The starting design is a nanobody of 119 residues, directed at a bacterial YCII-related domain-containing protein. Residues are numbered sequentially along each chain, not by an antibody scheme. Every structure and every shift in binding described here is computed, and none is measured.

Target: MKYLLLVYHNEEAFAKMSEAVRSDMLAESIRLCHELHATGQYVHASPLQPTSTATCVHVRHGTRSITDGPFIETREQLAGYFLIDARDLDDAIAVAGRIPGARIGTVEIRPVRTVPALPNE

Starting design: EVQLLESGGGLVQPGGSLRLSCAASGRSIIIYDLAWFRQAPGKERELVSEIGVIFTTKYADSVKGRFTISRDNSKNTLYLQMNSLKPEDTAVYYCNADLDFYLDRREYWGQGTLVTVSS

Predicted starting complex, target first:
Amino acid sequence: MKYLLLVYHNEEAFAKMSEAVRSDMLAESIRLCHELHATGQYVHASPLQPTSTATCVHVRHGTRSITDGPFIETREQLAGYFLIDARDLDDAIAVAGRIPGARIGTVEIRPVRTVPALPNE
Amino acid sequence: EVQLLESGGGLVQPGGSLRLSCAASGRSIIIYDLAWFRQAPGKERELVSEIGVIFTTKYADSVKGRFTISRDNSKNTLYLQMNSLKPEDTAVYYCNADLDFYLDRREYWGQGTLVTVSS
């Protein structure tokens, strides 16, 4: 069953970490991806650029508006994701606990809905 | 910071084989996308092959089926196996490491190794 693991952290705090610490966290995340790939659980994962690069689109009554930045202010910001194939939620929780971002922020786990009409990869 | 050192270039006859190596130091290559580029005299530097952090590979059409890229993260080394070499493969071959790191793209190059294919 597919689960989306949404990784949140405080961007200001993350930016204040040393480059070495951030690079070590990235390396740890990549090792986790290799392990998931070896067990057939890896689908996709990526860190995201900061919220300063975000663009929001809103359409009402056929009128489009576009704003820069995230649509709301939050204590923790979406910073990356893992898409995995896990046996169950307990397996997904175990994977989420291994994500370095879980130690400095939060990993939200969402089961992915199956929609047969969607294009396959 | 990562430092890259290529080796394995040389003179070879058409149809021959060479294996290029790129030894990295200073930092583990595990976080970098890695690539081989080449530059022939009078030409622009061109991508030969690339290998991602999860081993996804791409090849230039001109080398597909003849060249094989690989990485060994435990040895901190990138490889290019070059088979069925042709005179048009003659170039300086460069190792490249690339990281898109939080709005800060980090790109590193080796100094190159010369491959000459001639009869």

The binder's CDR1 and CDR2 sit mainly on a target helix. Its I30 and I31 cover a patch made of target L26, A27, I30 and R31, while its V53, I54 and F55 meet target I30, Y42 and H34 respectively. In CDR3, F101 rests on target R22, Y102 on target F14 and P50, and L103 on target P50 and T53. The binder's D100 and the backbone of its L103 hydrogen-bond to Q49 in a target loop. Its R106 forms a salt bridge with target E19, which also lies near the like-charged binder D104.

Each trial changes the binder and is compared with the working design, the best found up to that point.

Problem 1. What is the predicted effect of I30L, F55L and L103G on binding?

Solution. Negative. The original side chains touch the target helix at A27, I30, R31 and H34, and also target P50 and T53. The variant cannot be placed reliably, so its contacts are unknown and no single change can be blamed. The start remains the working design.

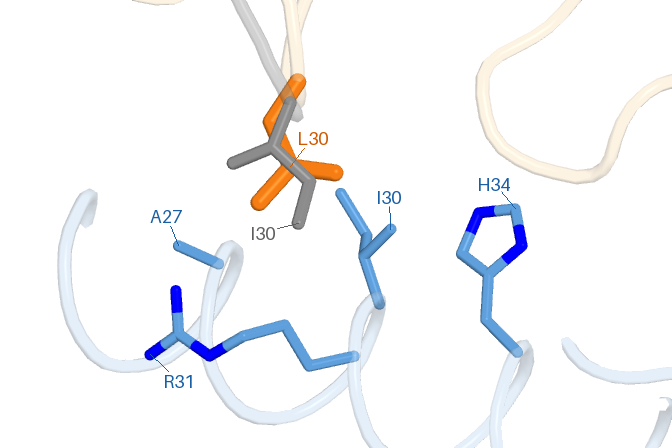
I30L beside target A27, I30, R31 and H34, with the old side chain gray, the new one orange and target residues blue. In every panel, a dashed line is a polar contact in that particular model; the text goes by what most predictions agree on, which may be fewer bonds.

Problem 2. Rate L103G alone as positive, negative or null for predicted affinity.

Solution. Negative, most likely. No dependable pose emerges, but glycine plausibly gives up the leucine's contact with target P50 and T53 and loosens the backbone that bonds to target Q49. The leucine stays.

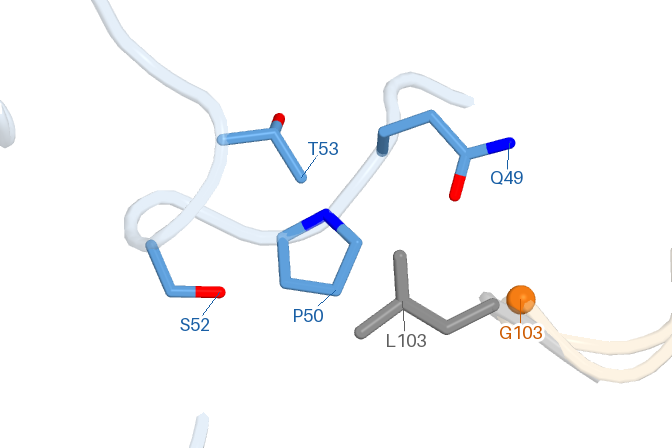
L103G beside target Q49, P50, S52 and T53.

Problem 3. Predict the consequence of Y102N with L103G for target engagement.

Solution. Probably much weaker engagement. Two neighboring CDR3 side chains that lean on target P50 shrink at once, which may leave too little to hold the loop there. The variant's position is too uncertain to confirm this, and it is dropped.

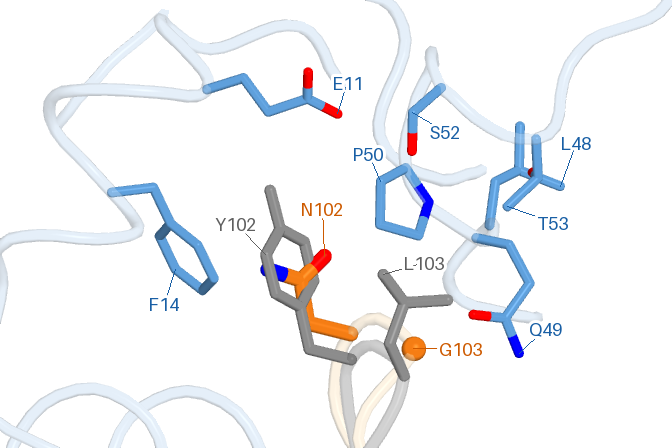
Y102N and L103G beside target F14, Q49, P50 and T53.

Problem 4. Rank D100F with R106K against the working design: which is expected to bind more strongly?

Solution. The working design. Phenylalanine cannot supply aspartate's side-chain hydrogen bond to target Q49, while lysine keeps the charge that pairs with target E19 but has a shorter reach. Without a trustworthy pose, the two effects cannot be separated.

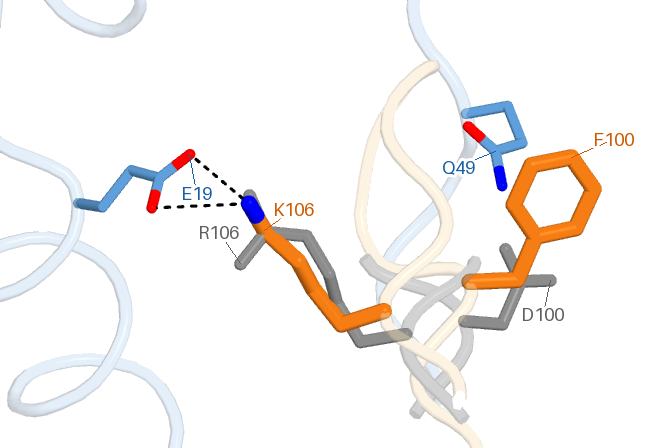
R106K and D100F beside target E19 and Q49.

Problem 5. How do I30L and Y102N change predicted affinity?

Solution. They probably lower it. One reshapes a CDR1 side chain on the target helix, and the other removes a CDR3 ring from target F14 and P50. The placement is unresolved, so the cause is too. Neither is adopted here.

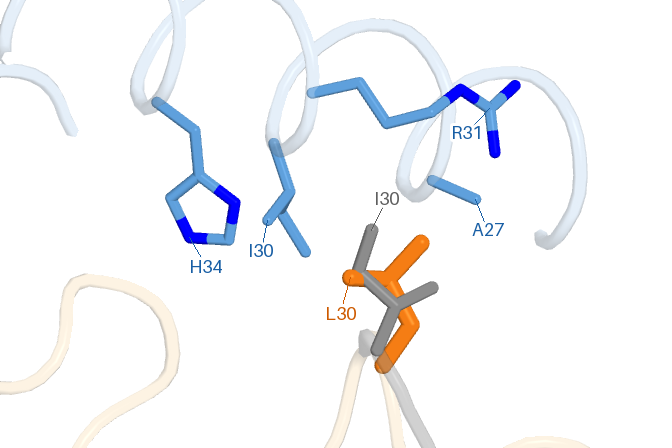
I30L beside target A27, I30, R31 and H34.

Problem 6. What is the predicted effect of V53P with D100F?

Solution. Positive. P53 keeps valine's contact with target I30 and its backbone hydrogen bond to target H34, and its ring may stiffen CDR2. F100 lies against target Q49 instead of hydrogen-bonding to it. Binder I31 gains target S23, and binder I54 gains target I30 and C33, although binder L103 loses its hold on target Q49, P50 and T53. Closer seating on the helix may outweigh that loss. Both changes enter the working design and share the credit.

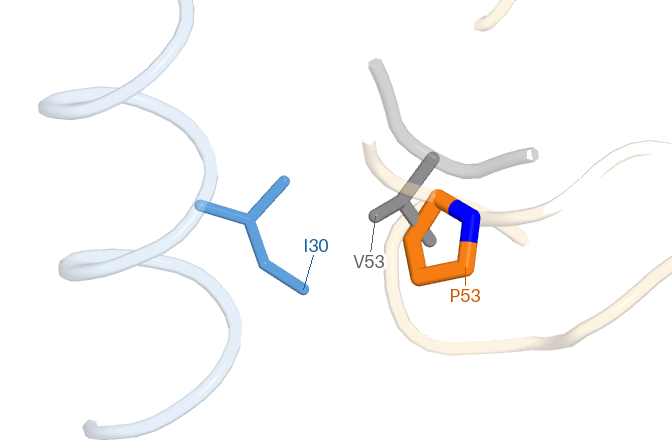
V53P beside target I30.

Problem 7. Rate Y102N alone as positive, negative or null for predicted affinity.

Solution. Positive, most likely. In the working design, the tyrosine touches target F14, A15 and P50 and hydrogen-bonds to the backbone of target E11. Asparagine keeps only F14 of these, but the backbones of binder residues 100, 102 and 103 all gain hydrogen bonds to target Q49. Binder L103 trades target A15 for P50, and binder D104 loses a salt bridge to target R22.

The smaller residue seems to let CDR3 settle around target Q49. Its earlier losses came with other changes and before P53 and F100, so context may matter. Y102N is carried forward.

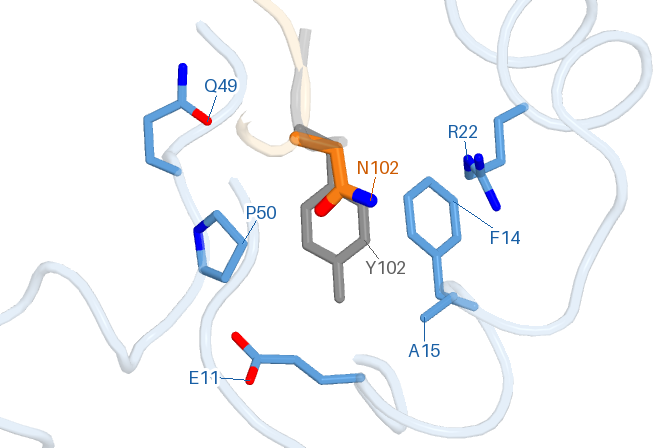
Y102N beside target E11, F14, A15, Q49 and P50.

Problem 8. Predict the consequence of L99Y with F101G for target engagement.

Solution. Probably much weaker engagement. Y99 presses on target L26, which leucine only grazes, but G101 gives up the phenyl ring's contacts with target F14, L26 and P47. All three backbone bonds to target Q49 disappear, despite new contacts from binder N102 and L103. The ring likely anchors CDR3, though this pair does not isolate it. The working design stands.

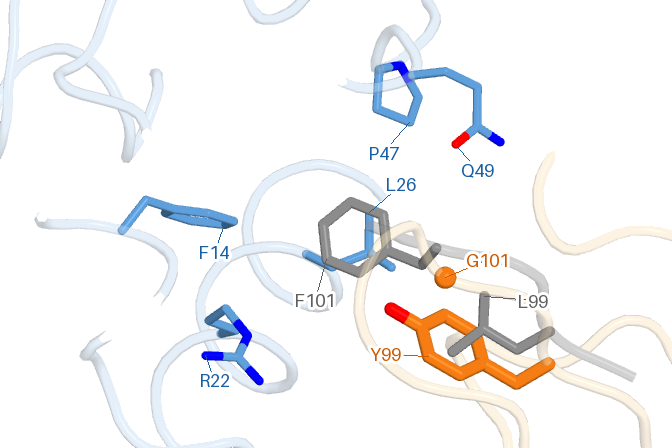
F101G and L99Y beside target F14, R22, L26, P47 and Q49.

Problem 9. Rank I30W against the working design: which is expected to bind more strongly?

Solution. The working design. Tryptophan keeps target I30 and R31 and reaches H34, but leaves A27. The compact, branched isoleucine apparently fits this stretch of helix better than a broad ring does.

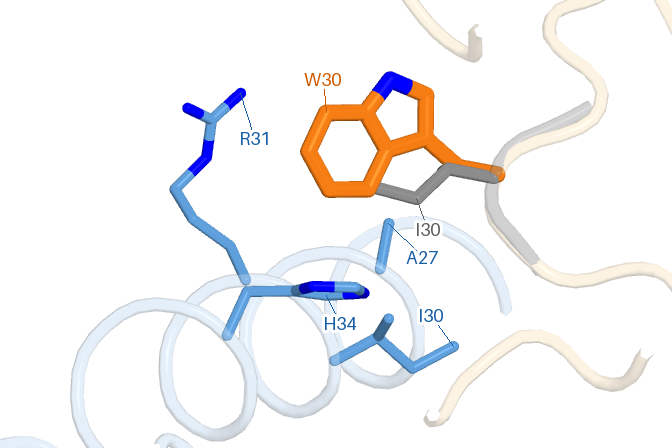
I30W beside target A27, I30, R31 and H34.

Problem 10. How do F55W, F101I and L103Y change predicted affinity?

Solution. They probably lower it sharply. W55 keeps the same target partners, H34, H37 and Y42. I101, however, leaves target F14, L26 and P47 and merely brushes Q49, while Y103 keeps target P50 but loses Q49 and T53. Binder I54 also slips off target I30. The lost contacts point mainly to CDR3, and all three changes are discarded.

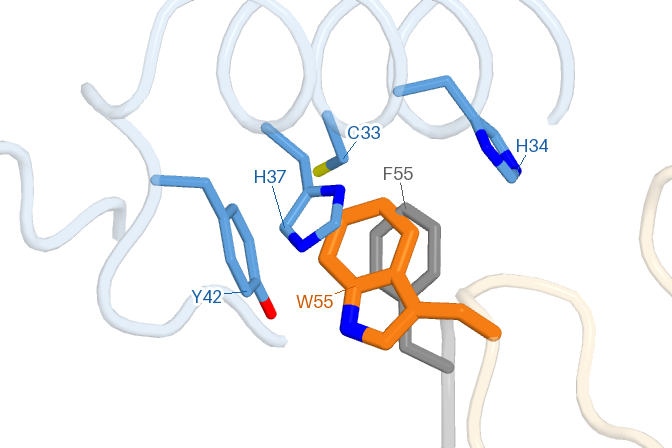
F55W beside target C33, H34, H37 and Y42.

Problem 11. What is the predicted effect of R106I?

Solution. Neutral. Arginine has a salt bridge to target E19 and a hydrogen bond to target S23, whereas isoleucine makes no lasting contact. These polar bonds may add little because water competes for the same groups. The working design keeps R106.

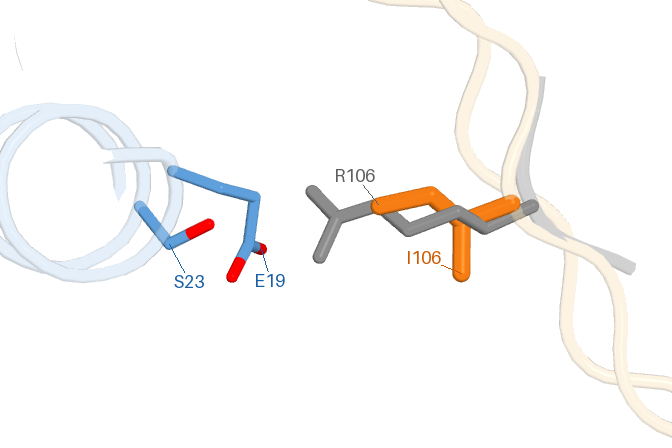
R106I beside target E19 and S23.

Problem 12. Rate I30L, P53Y and F101W together as positive, negative or null for predicted affinity.

Solution. Strongly negative, most likely. The changes span all three CDRs: two alter side chains touching target I30, and the third enlarges the ring against target F14, L26 and P47. Crowding is possible, but no reliable pose shows it. The set is dropped.

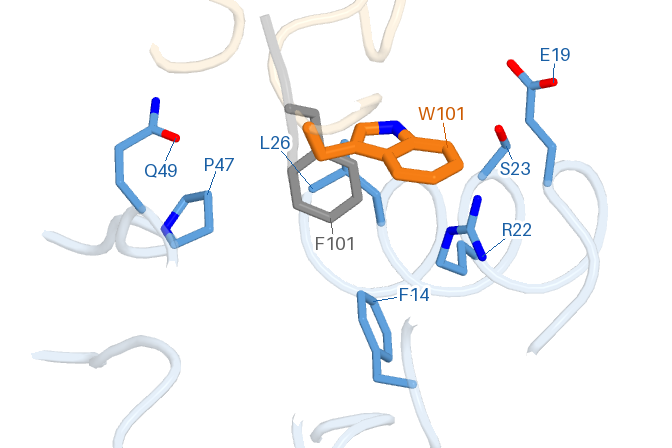
F101W beside target F14, R22, L26 and P47.

Problem 13. Predict the consequence of I30F, F55R and F101L for target engagement.

Solution. Probably much weaker engagement. Binder position 30 grows bulkier, position 55 trades the ring against target H34, H37 and Y42 for a charge, and position 101 loses its ring. Any of these could hurt, and the uncertain placement cannot say which. None is kept.

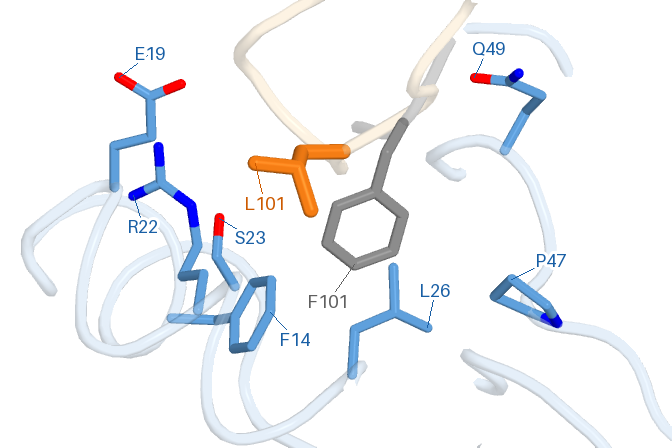
F101L beside target F14, R22, L26 and P47.

Problem 14. Rank L103N against the working design: which is expected to bind more strongly?

Solution. The working design, by a wide margin. Asparagine still touches target P50 but loses T53, and the backbones of binder residues 102 and 103 both let go of target Q49. Leucine's nonpolar fit likely holds that backbone in place, consistent with the losses involving glycine and tyrosine here.

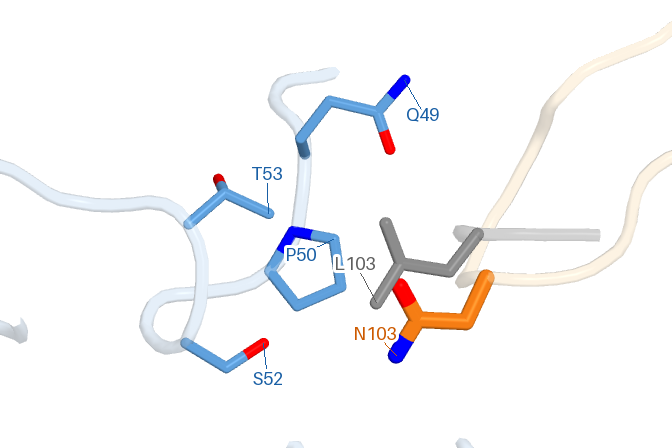
L103N beside target Q49, P50, S52 and T53.

Problem 15. How do I31E, F55Y and R106G change predicted affinity?

Solution. They probably lower it greatly. I31E puts a charge where isoleucine covers target S23, L26, A27 and I30, a mostly nonpolar patch. That is a plausible cause, but the added hydroxyl at binder position 55 and the flexible glycine at 106 may contribute, and the pose is undetermined. The working design stands.

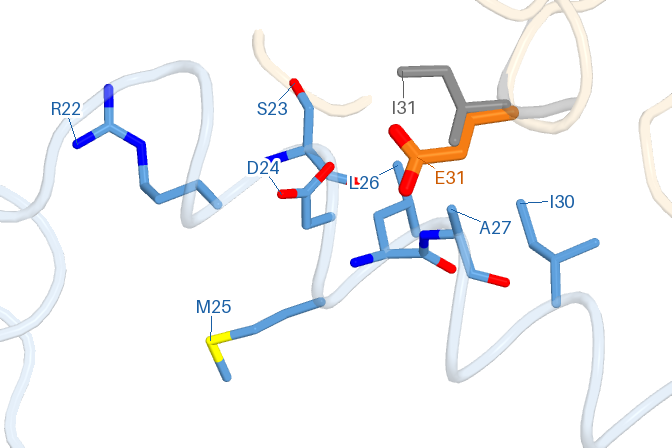
I31E, with the variant laid onto the earlier design's pose, beside target S23, L26, A27 and I30.

Problem 16. What is the predicted effect of I54L, T57I and F101W?

Solution. Positive. W101 keeps target F14, L26 and P47 and adds R22, whose long, positively charged side chain suits an indole ring. L54 keeps target I30 and C33 but loses Y42, and binder position 57 stays clear of the target before and after. Tryptophan is the likeliest contributor, which would shift suspicion in trial 12 to its companions, but it is not tested alone. All three join the working design.

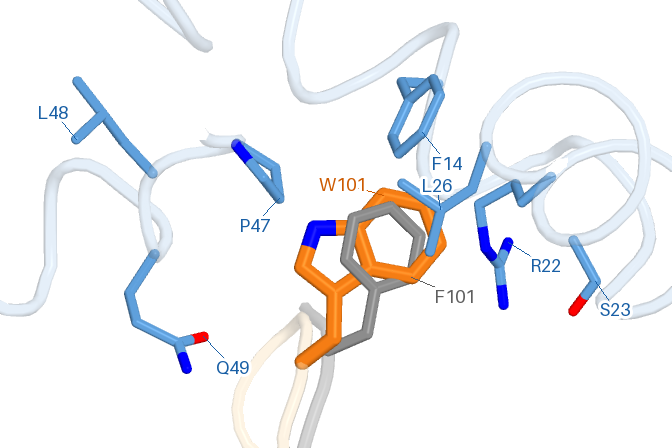
F101W beside target F14, R22, L26 and P47.

Problem 17. Rate P53S, L99Y and R106L together as positive, negative or null for predicted affinity.

Solution. Negative, most likely. S53 keeps the backbone bond to target H34 but loses contact with target I30. Y99 touches target L26 just as leucine now does. L106 gives up the bonds to target E19 and S23, and binder F100 loses its backbone bond to target Q49. Since R106I is about neutral, the other two changes are the likelier causes. None is adopted.

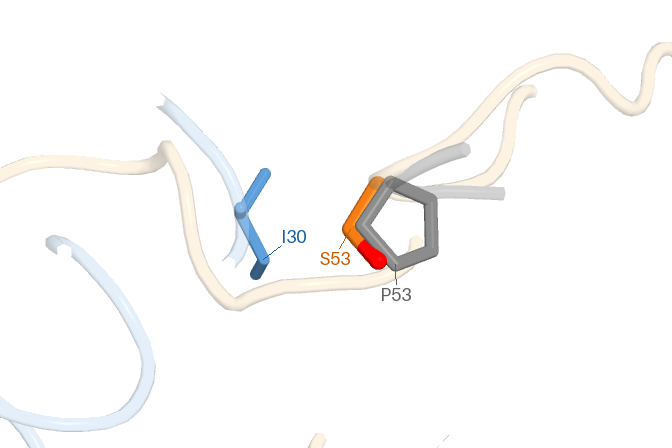
P53S beside target I30.

The best design overall comes from trial 16 and carries V53P, I54L, T57I, D100F, F101W and Y102N. It is predicted to bind far better than the start, with moderate confidence in the modelled interface.

Final design: EVQLLESGGGLVQPGGSLRLSCAASGRSIIIYDLAWFRQAPGKERELVSEIGPLFTIKYADSVKGRFTISRDNSKNTLYLQMNSLKPEDTAVYYCNADLFWNLDRREYWGQGTLVTVSS

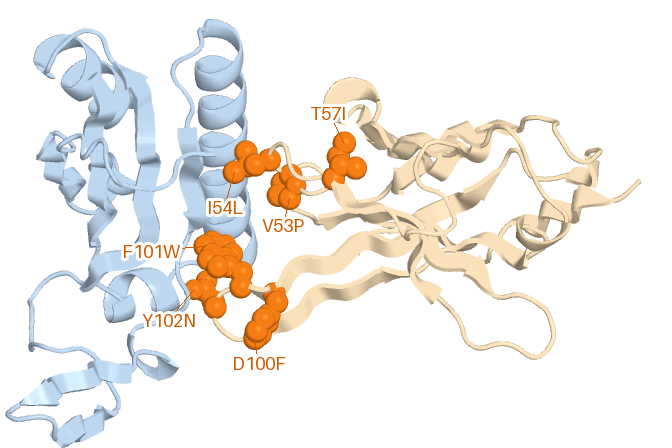
The whole final complex, with the target pale blue, the binder pale orange and the side chains that differ from the start as orange spheres.

For this target, the predictions favor nonpolar cover along the helix from L26 to H37. The binder supplies it with isoleucines at 30 and 31, proline at 53, leucine at 54 and phenylalanine at 55, though of these only position 30 is tested alone. In CDR3, they favor a large aromatic at 101 against target F14, R22, L26 and P47, and leucine at 103 against target P50 and T53. With F100 in place, they prefer asparagine to tyrosine at 102, apparently letting the backbone bond to target Q49. Binder R27 and R106 both pair with target E19, but R106 looks dispensable.

The predictions argue against a bulky ring at binder position 30 and against glycine or asparagine at 103. Less directly, they also disfavor removing the ring at 101 or placing charge at 31 or 55.